Substitutions in a minibinder against 7,8-dihydroneopterin aldolase

A glutamine near the end of a target helix sits among hydrogen-bonding partners from the loops and second helix of a 94-residue minibinder. The target is 7,8-dihydroneopterin aldolase from unclassified Candidatus Peregrinibacteria, possibly one domain of it. All structures and binding effects here are computed, not measured.

Target sequence: MDTIHIEDLMLSTCIGITDEERSKPQTVKISVWLRTDISKAAKTDDINDTIDYAEVAKQIQILGKQERKTIERFAEDISQMILQKFDTNDVSVSVRKYCLEETDSVAITIHRSLTS

Starting binder: GEITKLDAVIDRDKDGNIVGTLLIKDADGNYPTVLVFTNPKKLRALKKNDPAKYAALVKQREESIAETRAWLKEVAPDAVAEFDAFVAEIKALQ

Predicted starting complex, target first:
Amino acid sequence: MDTIHIEDLMLSTCIGITDEERSKPQTVKISVWLRTDISKAAKTDDINDTIDYAEVAKQIQILGKQERKTIERFAEDISQMILQKFDTNDVSVSVRKYCLEETDSVAITIHRSLTS
Amino acid sequence: GEITKLDAVIDRDKDGNIVGTLLIKDADGNYPTVLVFTNPKKLRALKKNDPAKYAALVKQREESIAETRAWLKEVAPDAVAEFDAFVAEIKALQ
């Protein structure tokens, strides 16, 4: 099964455990792996025969308007949105946050499917 | 914050399929909730080709709606009628 990969979509969102942290937007990076069959679009050269990754990115940005406490919740919400709105039944989502002095970043990566 | 607005957005993709989204805004201008609805093209395809996946997708949608409604009833009970109207509108268009 083929994969469409959106790498490091930059997004500003209000996220964090404390009210203070959530009061100011933070830049996070979102990566998405959409499991899908690309064979039809490879033949037709028609966007209607594949997943419109620009629309996926737009919907992630809309979803990011919601404030959240955890990157785990954001990753879950992104995966559920993709399964609801797009022609894939198997998705991986990574959310990366730059919030600790001791390391470059912290990330969660999740895998979700409709049969799970 | 106090809930001040339900932004019921009925989007259409380039094929005209309804892609409904509800943005719930509070007094501080934040969005404590964004509720996503299912693309009807996907619902039609799964109903025909994979009833088990169709059922899972519908269950996820209904659980999200119910969770949002329960939360809204607790924090802004006067907005529940508007929420129910948006949900009904989206379902009628699908």
């Amino acid at each position: 099964m083929d994969t469409i990969h959106i790498e490091d979509l930059m997004l500003s969102t209000c996220i964090g455990i404390t009210d203070e942290e959530r009061s100011k937007p933070q830049t996070v990076k979102i990566s998405v792996w959409l499991r899908t069959d690309i064979s039809k679009a490879a033949k037709t050269d028609d966007i209607n025969d594949t997943i419109d990754y620009a629309e996926v990115a737009k919907q992630i940005q809309i979803l990011g308007k919601q404030e959240r406490k955890t990157i785990e919740r954001f990753a879950e919400d992104i995966s559920q949105m993709i399964l609801q709105k797009f022609d894939t039944n198997d998705v991986s989502v990574s959310v990366r946050k730059y919030c600790l002095e001791e390391t470059d970043s912290v990330a969660i990566t999740i895998h979700r499917s409709l049969t799970s | 914050g106090e809930i001040t607005k339900l932004d019921a957005v009925i989007d259409r993709d380039k094929d005209g399929n309804i892609v409904g989204t509800l943005l719930i805004k509070d007094a501080d201008g934040n969005y404590p909730t964004v509720l996503v609805f299912t693309n009807p093209k996907k619902l039609r395809a799964l109903k025909k080709n994979d009833p088990a996946k169709y059922a899972a997708l519908v269950k996820q949608r209904e659980e999200s709606i119910a969770e949002t409604r329960a939360w809204l009833k607790e924090v802004a009970p006067d907005a529940v009628a508007e929420f129910d109207a948006f949900v009904a509108e989206i379902k009628a268009l699908q």

That glutamine is Gln84. The binder's strands also run across target Leu63, Gln66, Met81 and Lys85. Every substitution is made in the binder, and each variant is compared with the parent, the best design so far.

With L23I, Y31R, N39K and E67D in place, the binder is predicted to underperform the parent by far. No reliable pose emerges. In the parent, binder Leu23 and Tyr31 rest against target Lys65, and binder Asn39 hydrogen-bonds to target Gln84 and Lys85. Disturbing these contacts may be costly, but no single substitution can be blamed.

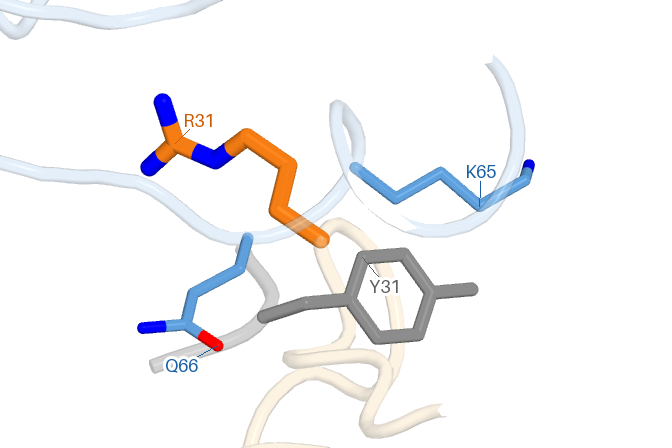
Y31R near target Lys65 and Gln66, overlaid on the parent's pose, with the old side chain gray, the new one orange and target residues blue. Only one of the repeated predictions is pictured each time, with dashes for its possible hydrogen bonds; the description keeps to bonds found in a majority of the models.

For the binder carrying V34E, predicted association is strongly disfavored relative to the parent. Val34, on the third strand, lies against target Leu63 and Gln66, and the glutamate variant has no dependable placement. Burying a carboxylate beside a leucine probably costs too much in lost hydration.

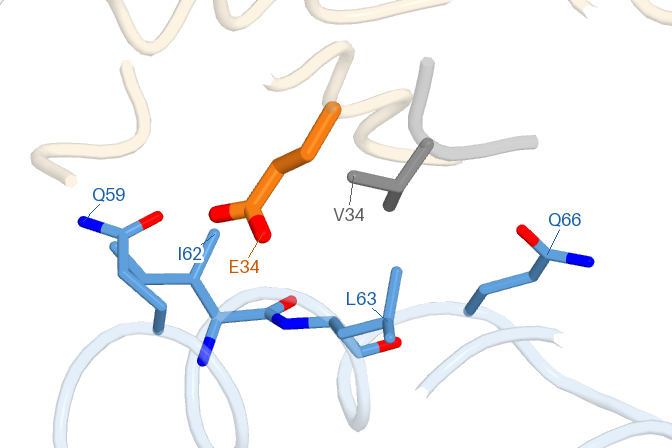
V34E overlaid on the parent's pose, near target Ile62, Leu63 and Gln66.

Incorporating D15N, N30V, P32A and Q60S is expected to reduce affinity sharply. The binder shifts to a different pose, with Val30 and Ala32 pairing their backbones with target His111 and Thr109. Binder Asn30's contact with target Glu67 is gone, as are binder Gln60's hydrogen bonds to Gln80 and Gln84. The new pairing apparently does not compensate.

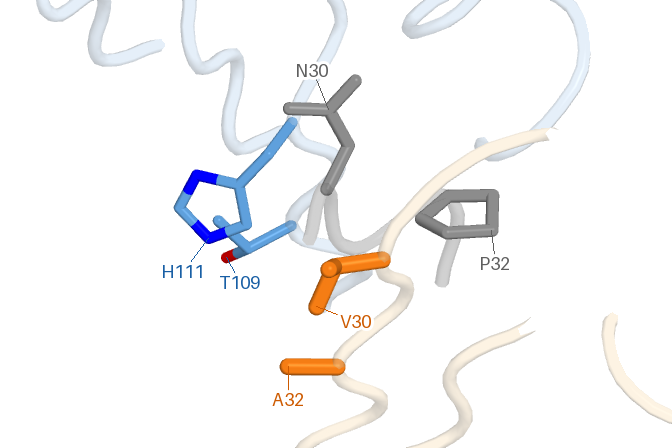
N30V and P32A beside target Thr109 and His111, with the old binder overlaid on the new pose.

The next variant carries V19L and T38V, and the prediction is essentially no change in affinity. Leu19, on the second strand, keeps valine's contact with target Lys85 and reaches Glu55. In the loop, Val38 still touches target Gln84 but lacks threonine's hydrogen bond, suggesting that this bond is dispensable or offset. The parent stays.

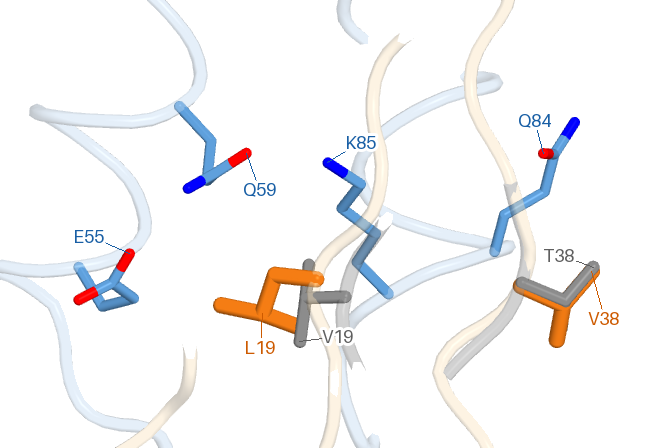
V19L and T38V with target Glu55, Gln84 and Lys85.

If the binder takes P32A, V36G, K42I and L57I, it is predicted to bind much less strongly. The model cannot settle on a pose. Glycine removes the side chain that meets target Met81 and Lys85, while isoleucine lacks the ammonium group with which binder Lys42 bonds to the backbone of target Leu83, Phe86 and Thr88. Either loss could contribute.

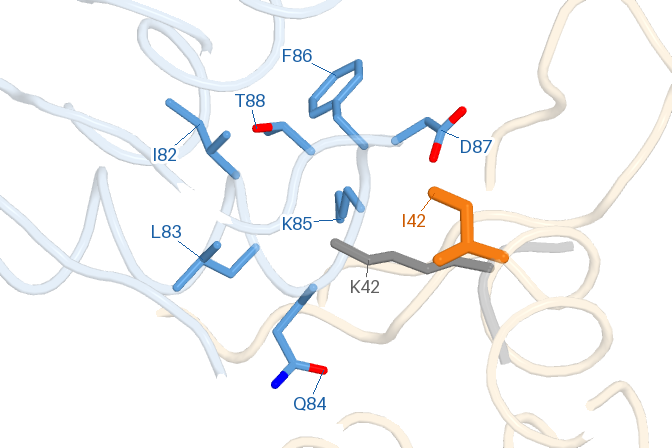
K42I overlaid on the parent's pose, near target Leu83, Phe86 and Thr88.

All told, the I24L variant binds more weakly in the model. Neither side chain at this second-strand position makes lasting contact with the target, so the interface offers no explanation. Isoleucine's branched side chain may suit the strand better.

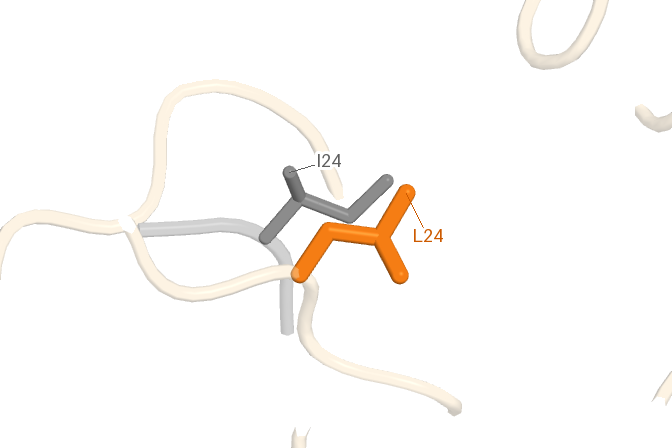
I24L, with no target residue near enough to be drawn.

With V19F in place, the binder is predicted to roughly match the parent. Like leucine, phenylalanine adds target Glu55 to the existing Lys85 contact. Extra nonpolar bulk between these flexible, charged side chains seems to earn little, and valine is kept.

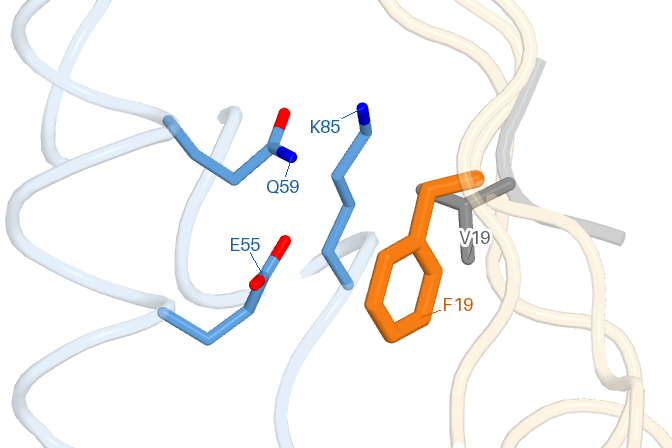
V19F with target Glu55, Gln59 and Lys85.

For the binder carrying R61I, modelled association is far less favorable than for the parent. Both side chains, on the second helix, only graze target Gln84. Elsewhere, binder Val34 leaves target Leu63 and binder Leu57 loses its backbone hydrogen bond to Gln84, although binder Val19 gains one to Lys85. The direct contacts do not explain the drop, and the arginine may support the binder's own structure.

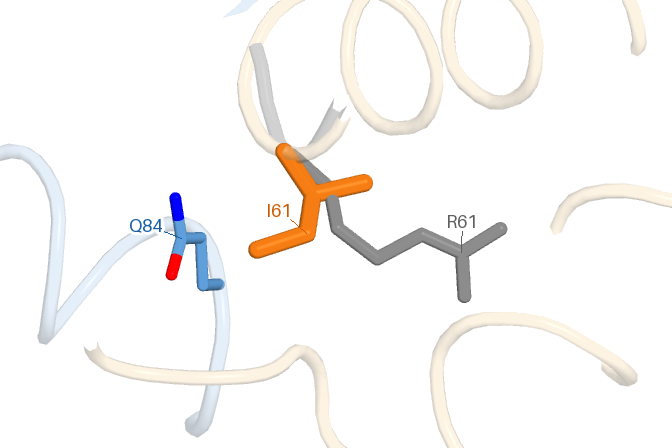
R61I beside target Gln84.

Incorporating S64R is predicted to boost affinity. Ser64, also on the second helix, has no consistent target partner. Arginine is long enough to form a salt bridge with target Asp77 and a hydrogen bond to Gln80, which binder Gln60 gives up. These gains appear to outweigh the nearby positive charge of target Arg73. This variant becomes the parent.

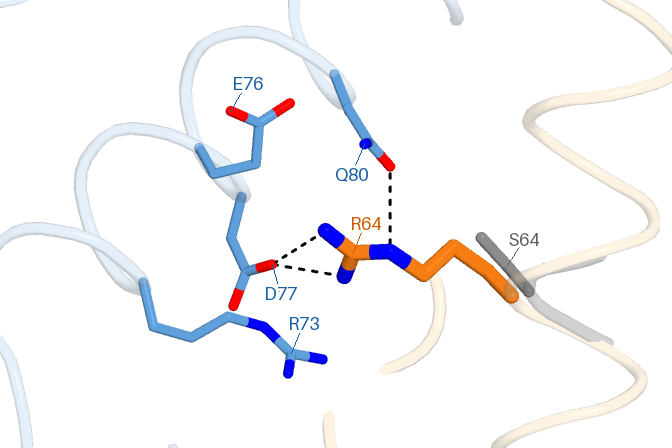
S64R with target Arg73, Asp77 and Gln80.

For N30R with Q60M, the computed outcome is a gain of affinity. In the loop, Arg30 replaces asparagine's hydrogen bond to target Glu67 with a salt bridge and also bonds to the backbone of target Arg22. Met60 trades glutamine's hydrogen bond to target Gln84 for nonpolar contact along Gln80 and Gln84. Either change could account for the gain, and both are carried forward.

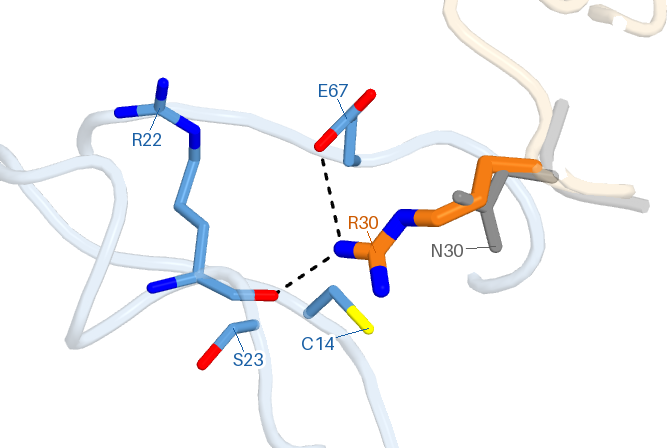
N30R with target Arg22, Ser23 and Glu67.

If the binder takes K53N, it is expected to bind about as strongly. On the second helix, Lys53 lies against target Asn89 and Leu114. Asparagine keeps Leu114 and exchanges Asn89 for hydrogen bonds to Thr115. The trade looks even, perhaps because water competes for bonds at this chain end, and lysine stays.

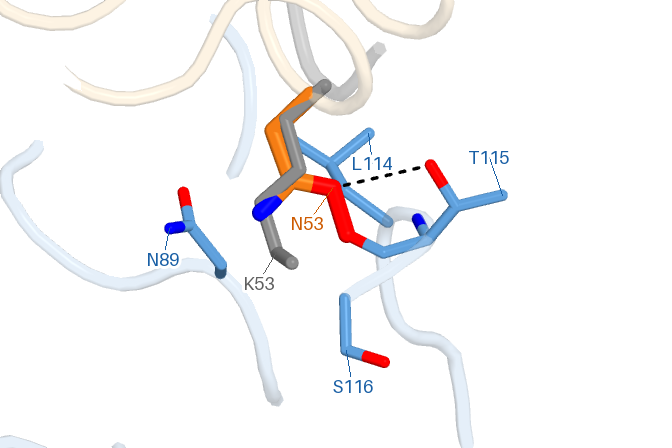
K53N with target Asn89, Leu114 and Thr115.

All told, the N39L variant is predicted to bind far more weakly. Binder Asn39 pairs its main chain with target Gln84 and hydrogen-bonds to the backbone of Lys85. Leucine still touches Lys85 but makes neither bond. Its side chain is similar in size, so the amide, and the loop shape it may support, is probably what matters.

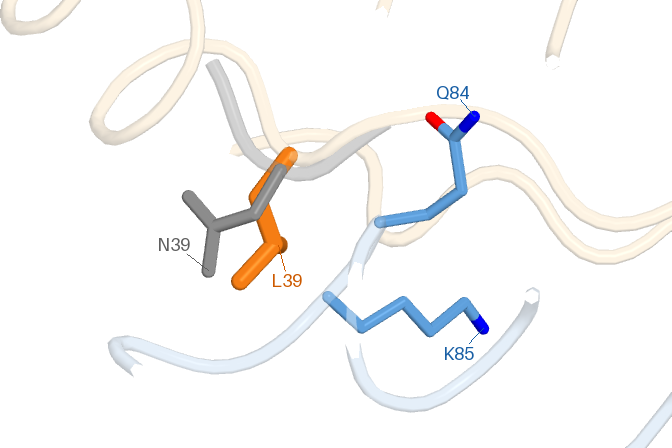
N39L beside target Gln84 and Lys85.

With Y31F, N39L, K42A and R61Y in place, the binder falls far below the parent in the predictions. No trustworthy complex results. N39L is already costly alone, and K42A removes the other side chain that bonds to the backbone at the end of the target helix. The effects of Y31F and R61Y cannot be separated out.

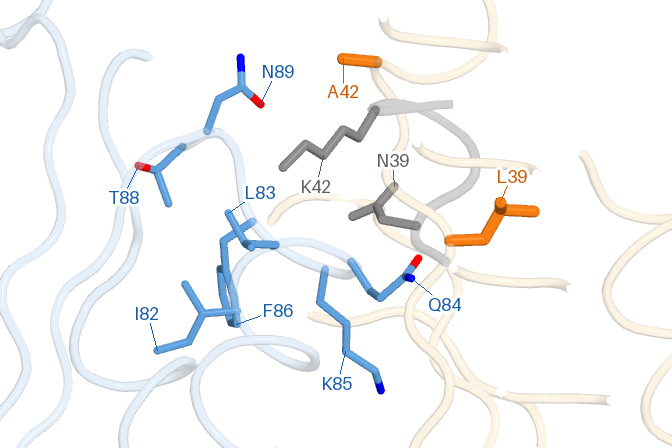
K42A and N39L overlaid on the parent's pose, near target Leu83, Gln84, Lys85 and Phe86.

For the binder carrying T33I, V36E, F37A and R64S, predicted association is heavily disfavored. Ser64 gives up arginine's bonds to target Asp77 and Gln80. Glu36 gains a salt bridge with target Lys85 but puts charge against Leu63 and Met81, a likely penalty. Binder positions 33 and 37 stay at the fringe of the interface, though losing phenylalanine could loosen the fold.

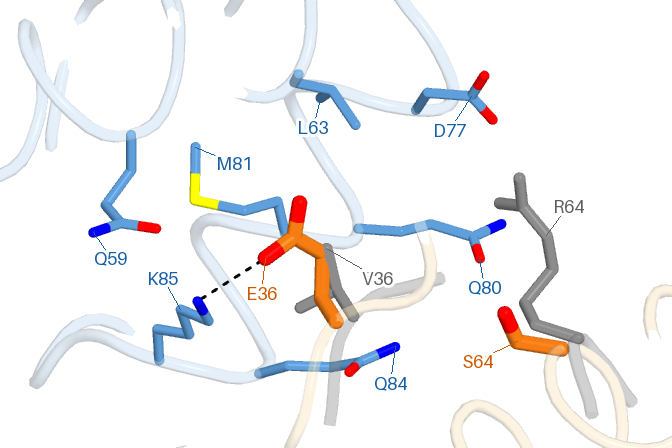
V36E and R64S with target Leu63, Asp77, Gln80, Met81 and Lys85.

Incorporating K42L and A56R is expected to cut affinity substantially. Leu42, on the first helix, merely touches target Asp87, losing lysine's hydrogen bonds to Leu83, Phe86, Thr88 and Asn89. Arg56 reaches the backbone of target Leu114, which alanine only skims. Lysine's loss is the likelier cause, since a positive charge suits the exposed carbonyls at a helix's C-terminal end, but it is not tested alone.

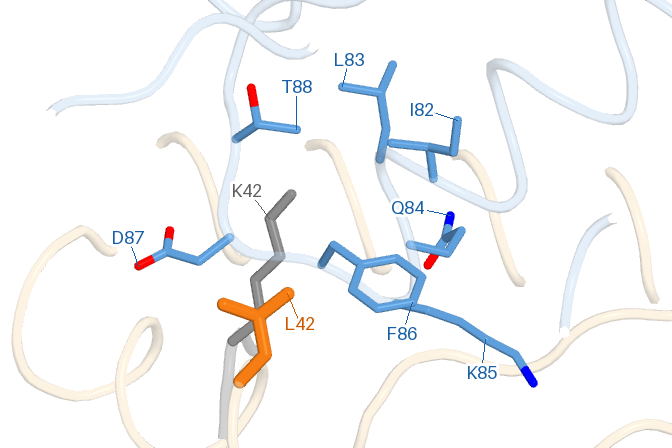
K42L with target Leu83, Phe86, Asp87 and Thr88.

For D15K with V19F, the predicted outcome is no real change in affinity. In its loop, Lys15 just brushes target Asn48, where aspartate has no regular partner. Phe19 lies against target Lys85 as valine does. With so little added at the interface, neither substitution is adopted here.

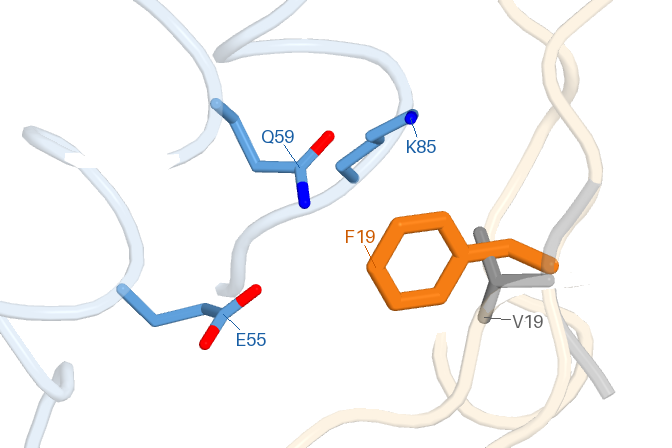
V19F near target Glu55, Gln59 and Lys85.

If the binder takes V19F, V34A, V36A and T38P, it is predicted to bind more strongly. Ala34 leaves target Leu63 but keeps its backbone hydrogen bond to Gln66. Ala36 stays against target Met81 and gains a backbone bond to Gln84, which Pro38 touches without threonine's hydrogen bond. Phe19 meets target Glu55 and Lys85, binder Gly20 bonds to Lys85, and binder Asp11 forms a salt bridge with Lys58.

Smaller side chains may let the sheet sit closer to the target. V19F is neutral by itself, and none of the others is isolated. All four enter the parent.

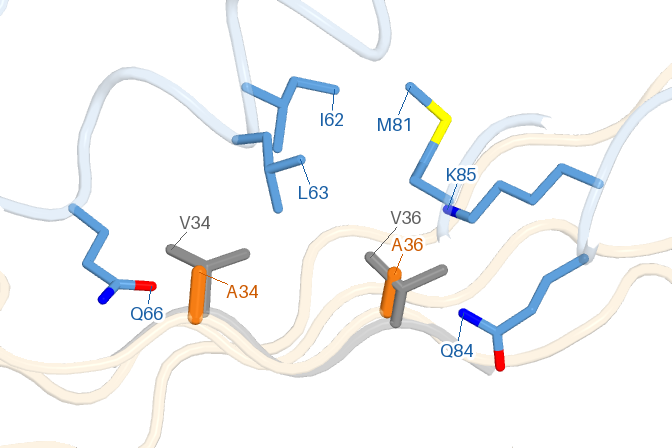
V36A and V34A with target Leu63, Gln66, Met81 and Gln84.

All told, the variant with A36I and R64E binds much more weakly in the model. Ile36 adds contact with target Leu63 but loses the backbone bond to Gln84. Glu64 makes none of arginine's contacts and would be repelled by target Asp77, while binder Met60 pulls away from Gln80 and Gln84. Crowding and charge reversal may both contribute.

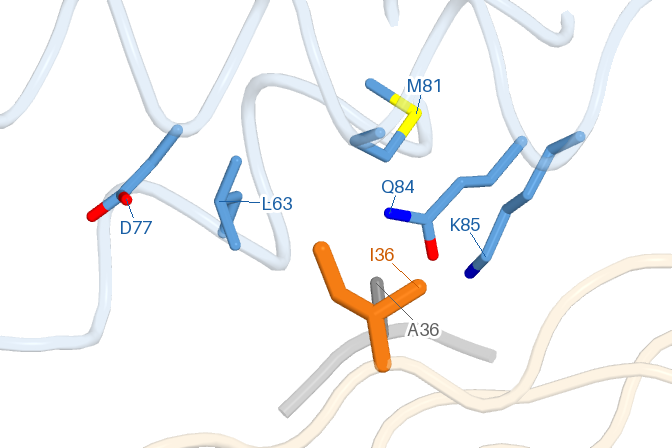
A36I with target Leu63, Met81 and Gln84.

The best design carries V19F, N30R, V34A, V36A, T38P, Q60M and S64R. It is predicted to bind far better than the starting binder, with a confidently modelled interface.

Final binder: GEITKLDAVIDRDKDGNIFGTLLIKDADGRYPTALAFPNPKKLRALKKNDPAKYAALVKMREERIAETRAWLKEVAPDAVAEFDAFVAEIKALQ

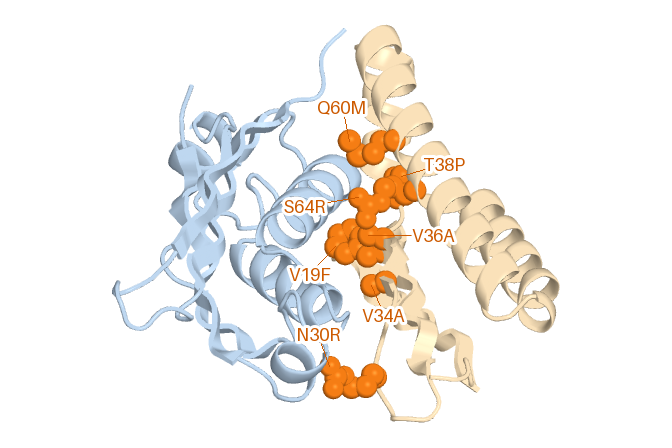
The final complex, with the target pale blue, the binder pale orange and side chains that differ from the start as orange spheres.

The predictions favor a binder that satisfies the backbone at the end of the target helix around Gln84 and Lys85, using asparagine at binder position 39 and probably lysine at 42. They favor arginine at 64 to reach target Asp77 and Gln80. Arginine at 30, facing target Glu67, and methionine at 60, along Gln80 and Gln84, are supported as a pair.

Over target Leu63, Gln66 and Met81, the predictions favor small, uncharged residues at binder positions 34 and 36, with alanine supported in combination with Phe19 and Pro38. Positions 15, 19 and 53 appear tolerant of the changes tried. The things to avoid are an acidic residue at 34, and probably at 36 or 64, and nonpolar replacements at 39 or, most likely, 42. Binder Ile24 and Arg61 are best retained, even though they contribute little direct contact.